# Shaping a minibinder for ribosomal RNA small subunit methyltransferase G

The target is bacterial ribosomal RNA small subunit methyltransferase G.

Target sequence: MANTALADTRSELEAGARALGLPLEGVQLDRLLAYQVLLAKWNRVYNLTAIRDAGDMLTHHLLDSLAAVPRIAELVRRVQPEASRVLDVGSGGGLPGIPLAIACPDIGVTMVDIVQKKTAFLTQCRAELGLTNAQSHWGHVEKLADAVGYGVITSRAFAELNDFVRLAGHLLAPGGRMVAMKGVRPDAEIARLPEGWAVESIERLTVPGLPAERHLVILAPSA

Starting minibinder: SRSFRRMLRRVLRQYEVDADEVEERMRRLIRENGKIPRDPDEAINYFLDVLRQALGGRDSEYVFDEVKQALASNPSLVAQLREYLEELARR

Backbone model:
């Protein structure tokens, strides 16, 4: 029973990832499933995310995050090698940071969150999943400094777009991009972007098994 | 509570979620559950559980996460949370 349910979930994850253009290896699939187990365990005590059903966590958390990975990986590799890494702002339950780190072991991922208990969760994920390319930072992103910067700065439900660029934009490496994961197309937020920032593209994602709207909003400095 | 309610409704509308409908569902859940915790951390968890149930788990997980981040980032919103819940229950 338990082995059959896990095998079914694994097969759905593998098929979904393949549909996204991410032919994950067996160890990566196992790490994603282990991450889902850790997230469910912590959600019993802390409200790290809203979803409790295992099937919905597969689609709304794992595949949702993985849907952003191909584009993030493409963008982050456009910058100079030392800045070819990702900052995940307000990472919370590690979405999309942990799935990204598992799917792309050659990409460094820093996950920052203001809440210490969330960064404690991220630390446990890094240790238990063996994610040598992942780091977590407890703190305010606006006070974070990095001389090299990040090729991609991403967020899932961190803030409105104007706050996202205001609080984290100073960490963007030359040639880098801010990537906001959104559900519906955020036309009102786009209209409120501050001077110095522009939408480069708004890209609709098709998340396997999830009929809801999902978008990536890709922002660049205008200048 | 005015700032908190404004924040919550703004996030709901940003994701095209019916704010009146969500608040009505939350009101019913609060009335069924009775006591609103006095401790701020317990009140946050209480609110997040009520919000999660009211949103129903569809495209609403982004709403949930954004509201949670706003509470984590803004002590003034946390200070208004208990009053908001009490006001909502009285409607």

However plausible they seem, all structures and binding effects here are computed, not measured.

## Helix 4 and its neighbors

What happens when the binder takes R58P, E66N and S73R together? Its loop residue Arg58 has no lasting contact, while on helix 4 Glu66 rests on target Ala157 and Ala159, and Ser73 grazes target Ile114.

The mutant ranks better and becomes the parent. Pro58 lies against target Ala212 and hydrogen-bonds through its backbone to target Arg214. Arg73 covers target Ile114 and forms a salt bridge with target Glu142, while Asn66 only skims the two alanines. The added contacts probably help, but no single mutation can claim the gain.

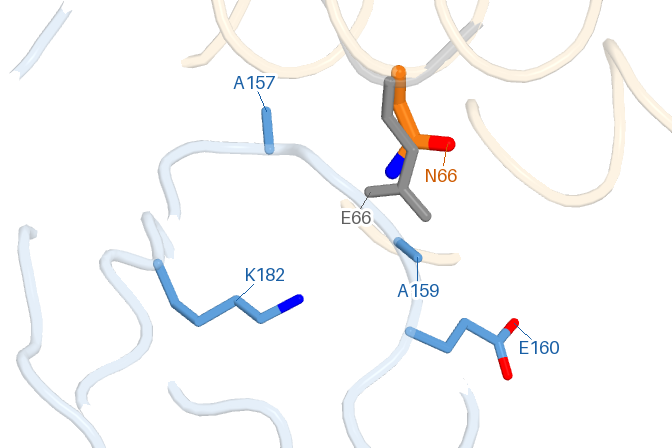
E66N near target Ala157, Ala159 and Glu160, with the old side chain gray, the new one orange and target residues blue. Throughout, dashed lines are the polar contacts of just the one model drawn; the text goes by what most predictions agree on, which may be fewer bonds.

How do E61L and N66D fare? Glu61, on helix 4, touches target Ile51, His60 and His61 and pairs with target Arg214, though it lies near the target's negative Asp64. Asn66 makes only light contact.

This mutant scores far below the parent, and no reliable binding pose emerges. Leucine cannot replace a salt bridge, a plausible cause, although the new charge at 66 may also matter.

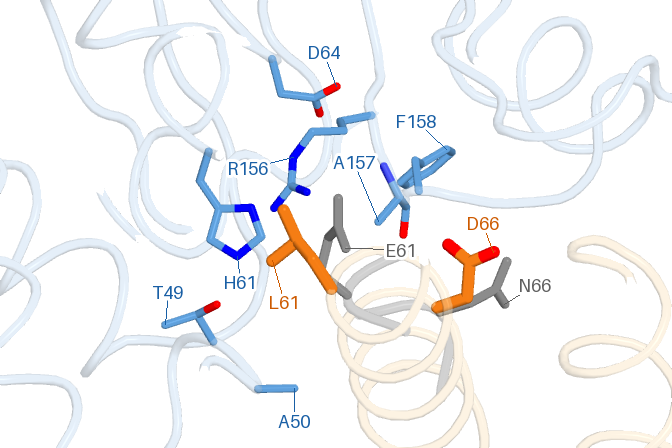
E61L and N66D with target His61, Asp64, Arg156 and Ala157.

What if E61V and Y62E move the acid along by one residue? Glu61 has the contacts just described. Tyr62 hydrogen-bonds to target Asp64 and nestles among target Arg156, Ala157, Met181, Lys182 and Arg214.

The modelled interaction gets much weaker. The binder adopts a different pose, with Val61 just reaching target Val184 and Glu62 brushing target Ala212 and Arg214. The original pair seems to help hold helix 4 in place.

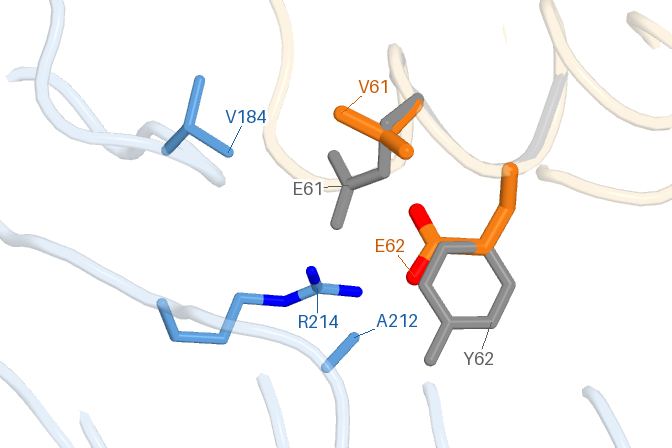
Y62E and E61V near target Val184, Ala212 and Arg214, with the old binder laid onto the new pose.

What follows from R52G and F64Y? The binder's Arg52, on helix 3, touches target Ala50 and the target's own Arg52. Phe64, on helix 4, lies across target Asn47, Thr49 and Ala50.

The pair is predicted to boost binding and is carried forward. Gly52 scarcely meets target Ala50, and Tyr64 stays on target Thr49 and Ala50. Binder Asn45 replaces binder Asp49 as a hydrogen-bond partner of target Asn47. Relief of repulsion between the two arginines is a likely contributor.

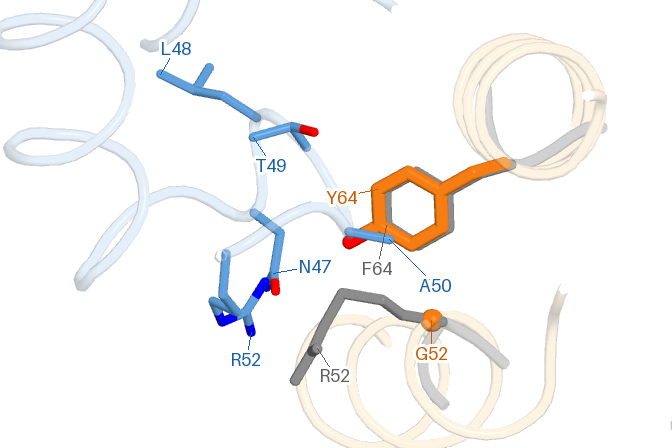
F64Y and R52G beside target Asn47, Thr49, Ala50 and Arg52.

Where do E16L, E61K and A72L lead? Loop residue Glu16 rests on target Val184, and Ala72 on helix 4 grazes target Ile114 and Val115. Glu61 now touches target His61 and hydrogen-bonds to target Thr49 and the backbone of target Ala50 and Ile51.

The mutant ranks far worse and cannot be placed with confidence. Lysine's side chain cannot accept hydrogen bonds as a carboxylate does, so the charge reversal is suspect, though the leucines are not cleared.

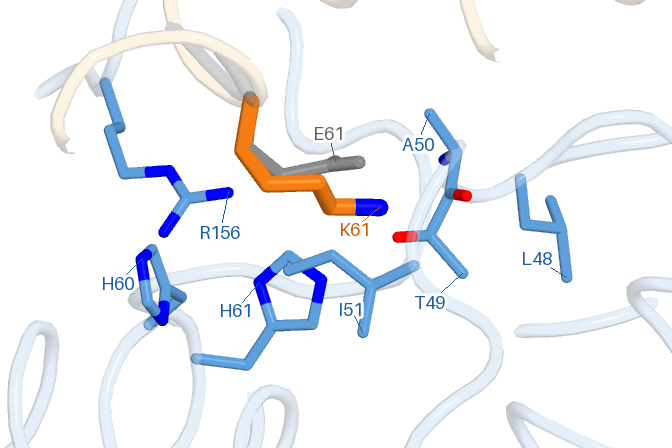
E61K near target Thr49, Ala50, Ile51 and His61, with the mutant laid onto the parent's pose.

What about Y15L, D59Q and Y64L? Tyr15 on helix 1 brushes target Gly183, Asp59 on helix 4 forms a salt bridge with target Arg214, and Tyr64 covers target Thr49 and Ala50.

By the score this mutant is far inferior, and its pose is uncertain. It gives up a charge pair and two aromatic rings at once, and any of these losses could be responsible.

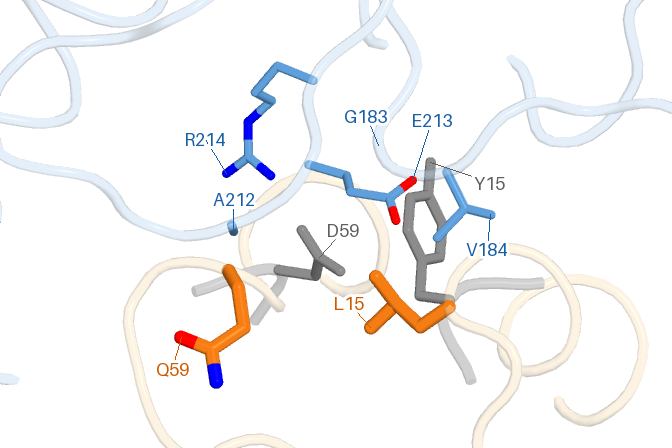
D59Q and Y15L with target Gly183, Val184 and Arg214.

Do the closer substitutions L8I and D59N make a difference? Leu8 on helix 1 has no regular target partner, and Asp59 pairs with target Arg214.

The mutant scores below the parent. Ile8 stays out of contact, while Asn59 keeps a hydrogen bond to target Arg214. A neutral amide probably holds arginine less well than an acid does, although Ile8 could also affect the binder's fold.

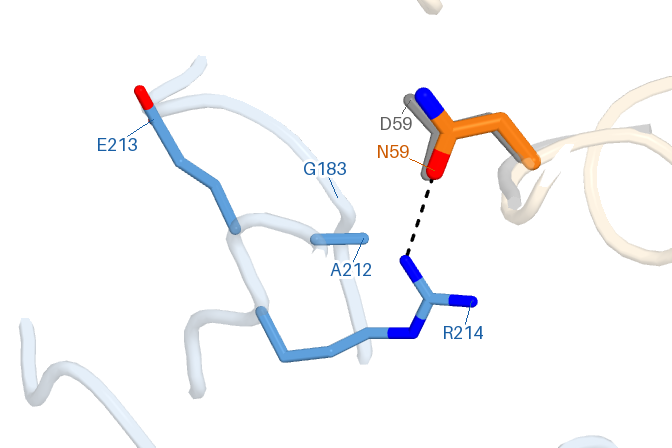
D59N beside target Ala212, Glu213 and Arg214.

How does the binder respond to L48V, E61S and Y62L? Leu48 on helix 3 leans on target Asn47, Glu61 bonds to the target loop from Thr49 to Ile51, and Tyr62 bonds to target Asp64 from its niche by target Met181.

These mutations are predicted to diminish binding sharply, leaving no trustworthy pose. Serine may be too short and lacks the charge, and leucine offers neither tyrosine's ring nor its hydroxyl. The part played by Val48 is unknown.

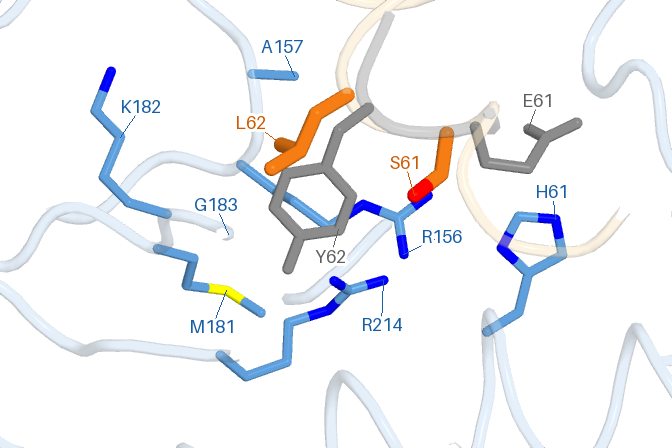
Y62L and E61S near target His61, Arg156, Met181 and Arg214, with the mutant laid onto the parent's pose.

And S60A with E61D? Ser60 on helix 4 makes no persistent contact, while Glu61 engages that same target loop and target His61.

The modelled interaction gets stronger, making this the new parent. Asp61 hydrogen-bonds to target Thr49, His61 and the Ala50 backbone, and adds a salt bridge to target Arg156. Ala60 lightly touches target Ala50 and Ile51. Other contacts shift too, with binder Gln14 gaining a bond to the backbone of target Ala159. The shorter acid may position its charge better among these partners.

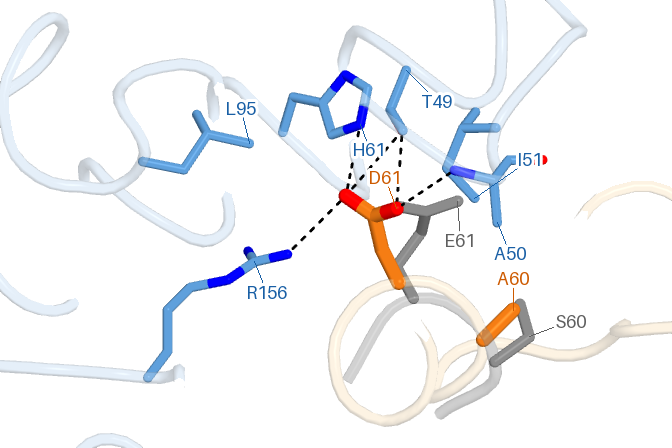
E61D and S60A with target Thr49, Ala50, Ile51, His61 and Arg156.

## Around target Ala159 and Ile114

What do R10K and N66D do? Arg10 on helix 1 pairs with target Glu160. Asn66 now rests on target Ala159 and hydrogen-bonds to the backbone of target Arg156 and Ala159.

The result ranks far worse. Lys10 hardly reaches target Glu160, and Asp66 loses the backbone bonds. Asparagine can donate a hydrogen bond to a carbonyl and charged aspartate cannot, which may explain the drop along with the lost salt bridge.

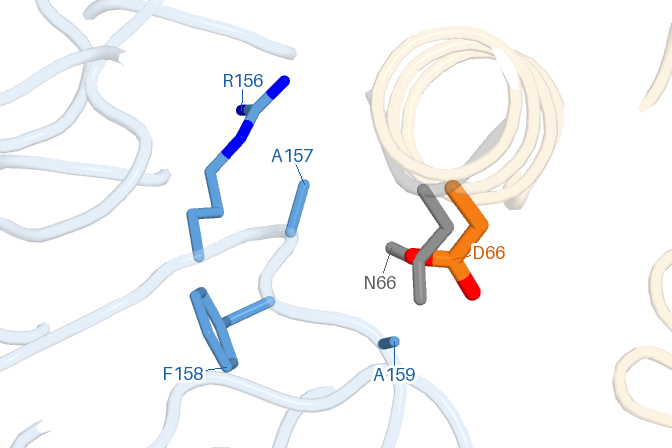
N66D beside target Arg156, Ala157, Phe158 and Ala159.

What comes of V11H and R73E? Val11 on helix 1 grazes target Ala159. Arg73 lies along target Ile114 and Leu167 and pairs with target Glu142.

Predicted binding is greatly diminished. His11 remains a marginal contact, while Glu73 loses all steady contact with the target. An acid facing target Glu142 would be repelled, making position 73 the likelier cause.

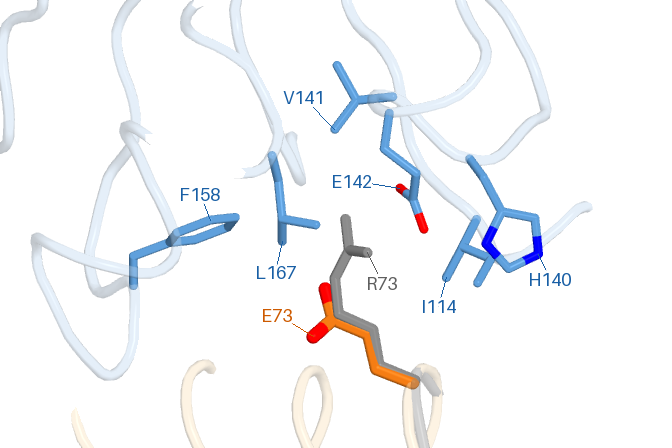
R73E with target Ile114, Glu142 and Leu167.

How does a neutral residue there compare, in E16D with R73N? Glu16 now only skims target Val184, and Arg73 has the same packing and salt bridge.

This mutant also scores far below the parent. Asp16 is out of contact, and Asn73 merely brushes target Phe158. Avoiding repulsion is apparently not enough, and arginine's reach and charge both seem useful.

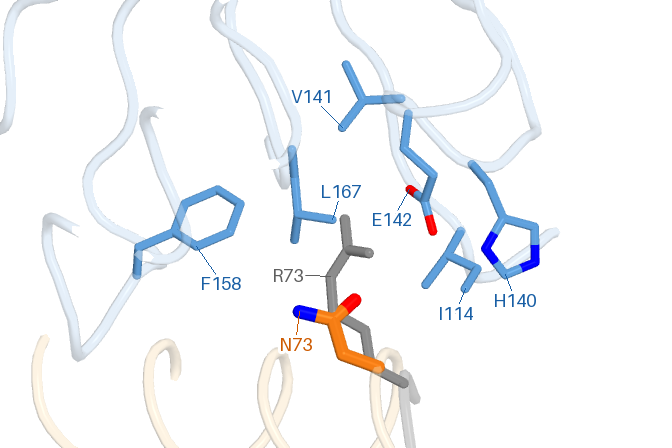
R73N near target Ile114, Glu142 and Phe158.

What if R10K comes with Q69M? Arg10 pairs with target Glu160, and Gln69 on helix 4 sits against target Ala157.

The mutant is superior by the score, and both mutations are kept. Met69 covers target Ala157 and Phe158, plausibly because a flexible nonpolar chain suits the aromatic ring. Lys10 retains the salt bridge this time, despite lying near the target's positive Arg192. Since lysine is tolerated here, N66D looks like the main liability in the earlier pairing.

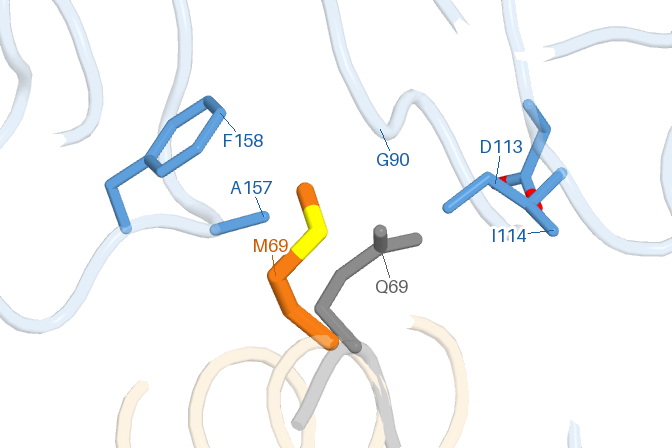
Q69M with target Ile114, Ala157 and Phe158.

What is the effect of D65N, K68R and M69T, all on helix 4? Asp65 pairs with target Arg156, Lys68 bonds to the backbone of target Asn47 and Leu48, and Met69 covers target Ala157 and Phe158.

The modelled interaction becomes far weaker. Arg68 finds a salt bridge with target Asp113 but leaves the backbone bonds behind and stays near target Lys118. Asn65 loses the charge pair, Thr69 retains only target Phe158, and binder Asn66 loses contacts too. One new salt bridge seemingly cannot repay these losses.

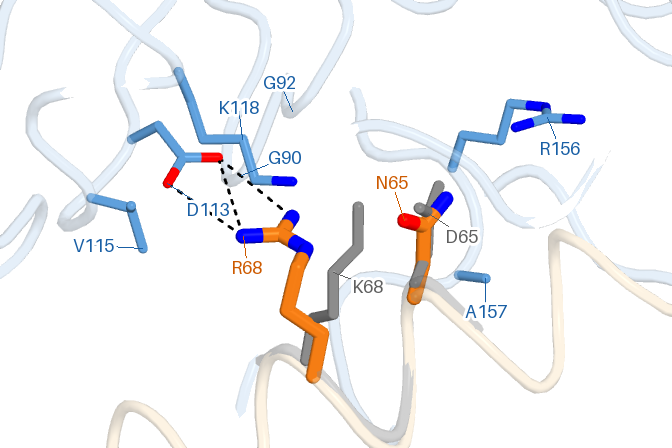
K68R and D65N with target Asp113, Lys118 and Arg156.

## The target loops at Asn47 and Leu210

Do R6A and L48M matter? Arg6 on helix 1 has no stable target contact, and Leu48 leans on target Asn47.

The mutant ranks worse. Neither new residue holds a contact, and binder Tyr64 shifts its hydrogen bond from the side chain of target Asn47 to its backbone. Losing leucine's packing is a reasonable explanation, though an indirect effect of Ala6 remains possible.

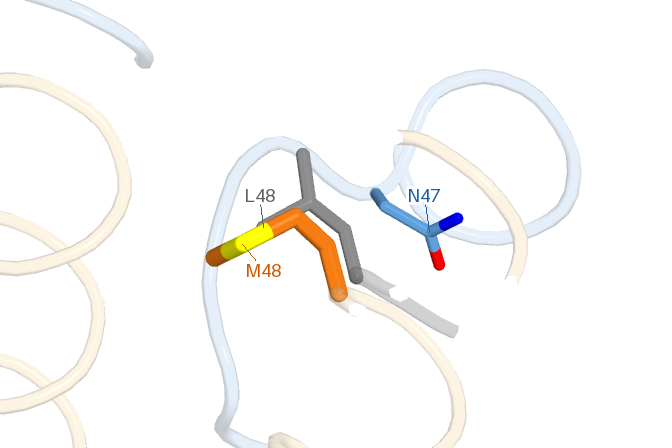
L48M beside target Asn47.

How do Q14E and P58R turn out? Gln14 on helix 1 bonds to the backbone of target Ala159. Pro58 fits against target Leu210 and Ala212, with its backbone bonded to target Arg214.

They are predicted to diminish binding greatly. Glu14 loses its bond and sits near the target's like-charged Glu189. Arg58 touches target His60 and Leu210, and its backbone bond moves to that histidine. Both repulsion and a repositioned binder loop could contribute.

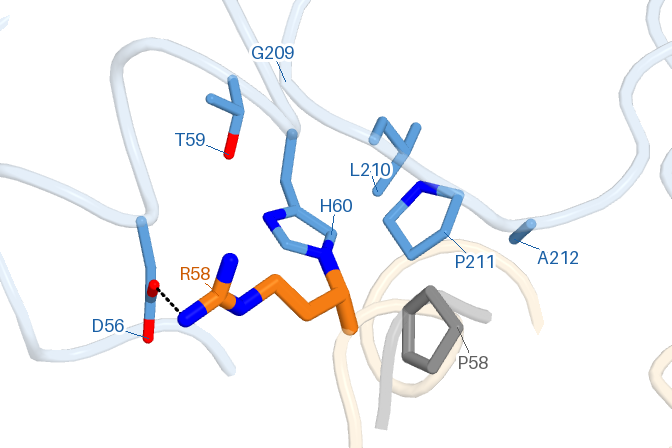
P58R with target His60, Leu210 and Ala212.

What about P58S with R73K? Pro58 has the contacts just described, and Arg73 spans target Ile114, Leu167 and Glu142.

By the score, the mutant is far inferior. Ser58 keeps target Leu210 and the backbone bond and adds a bond to target His60, but leaves target Ala212. Lys73 keeps the salt bridge without the nonpolar packing. Since the polar links survive, proline's rigidity or arginine's broad surface, or both, probably matter.

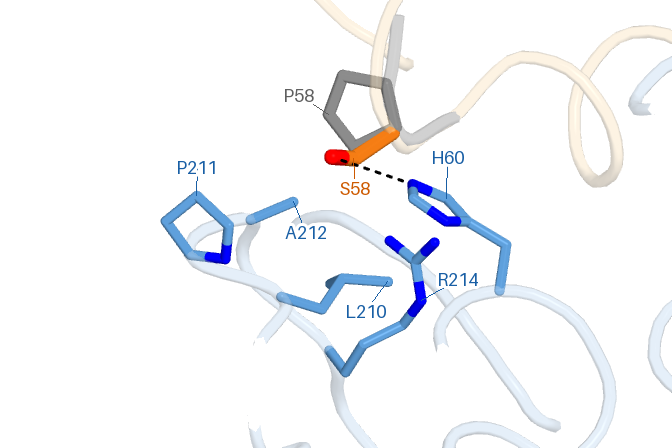
P58S near target His60, Leu210, Ala212 and Arg214.

What happens with N45D and Y64F? Asn45 on helix 3 bonds through its backbone to target Asn47. Tyr64 hydrogen-bonds to that asparagine and lies across it and target Thr49 and Ala50.

The mutant scores about level with the parent, which is retained. Asp45 keeps the backbone bond, and Phe64 keeps the packing. The hydroxyl thus seems dispensable, which hints that R52G mattered more than F64Y in their shared gain.

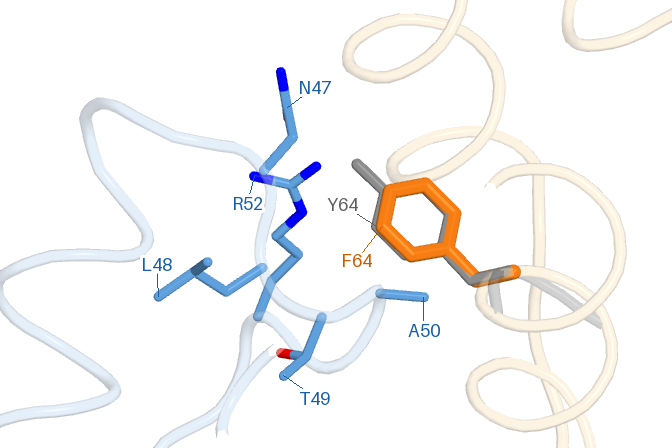
Y64F beside target Asn47, Thr49 and Ala50.

## The whole interface

The best design carries R10K, R52G, R58P, S60A, E61D, F64Y, E66N, Q69M and S73R. It ranks far better than the start, and its interface is predicted with confidence.

Final sequence: SRSFRRMLRKVLRQYEVDADEVEERMRRLIRENGKIPRDPDEAINYFLDVLGQALGGPDADYVYDNVKMALARNPSLVAQLREYLEELARR

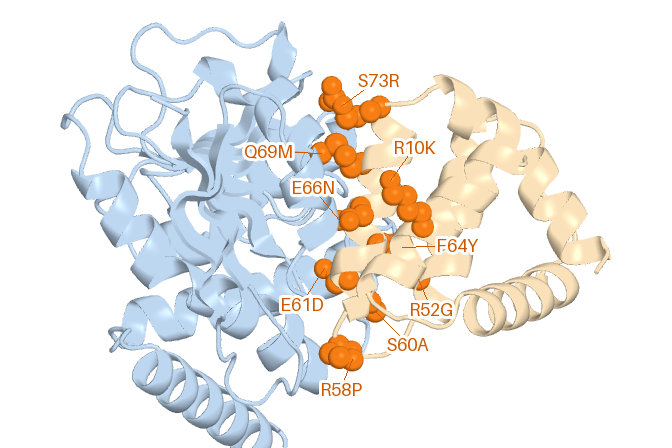
The final complex, with the target pale blue, the binder pale orange and side chains that differ from the start as orange spheres.

So what does this target want? The mutations come in groups, so each preference is an inference, but the predictions favor an interface carried by helix 4. Acids at binder positions 59, 61 and 65 meet target Arg214 and Arg156, with aspartate favored at 61. Binder Tyr62 supplies a ring for packing and a hydroxyl for target Asp64, while either tyrosine or phenylalanine serves at 64. Binder Asn66 and Lys68 bond to the target's backbone, Met69 covers target Phe158, and Arg73 combines nonpolar packing with a salt bridge to target Glu142.

Around that helix, the predictions favor proline at binder position 58, leucine at 48, a neutral amide at 14 and a positive residue at 10. They disfavor removing the acid at 61 or the ring at 62, placing acids at 14, 66 or 73, and setting an arginine at 52 against the target's own. At 73, even a replacement that keeps the charge is best avoided if it gives up the packing.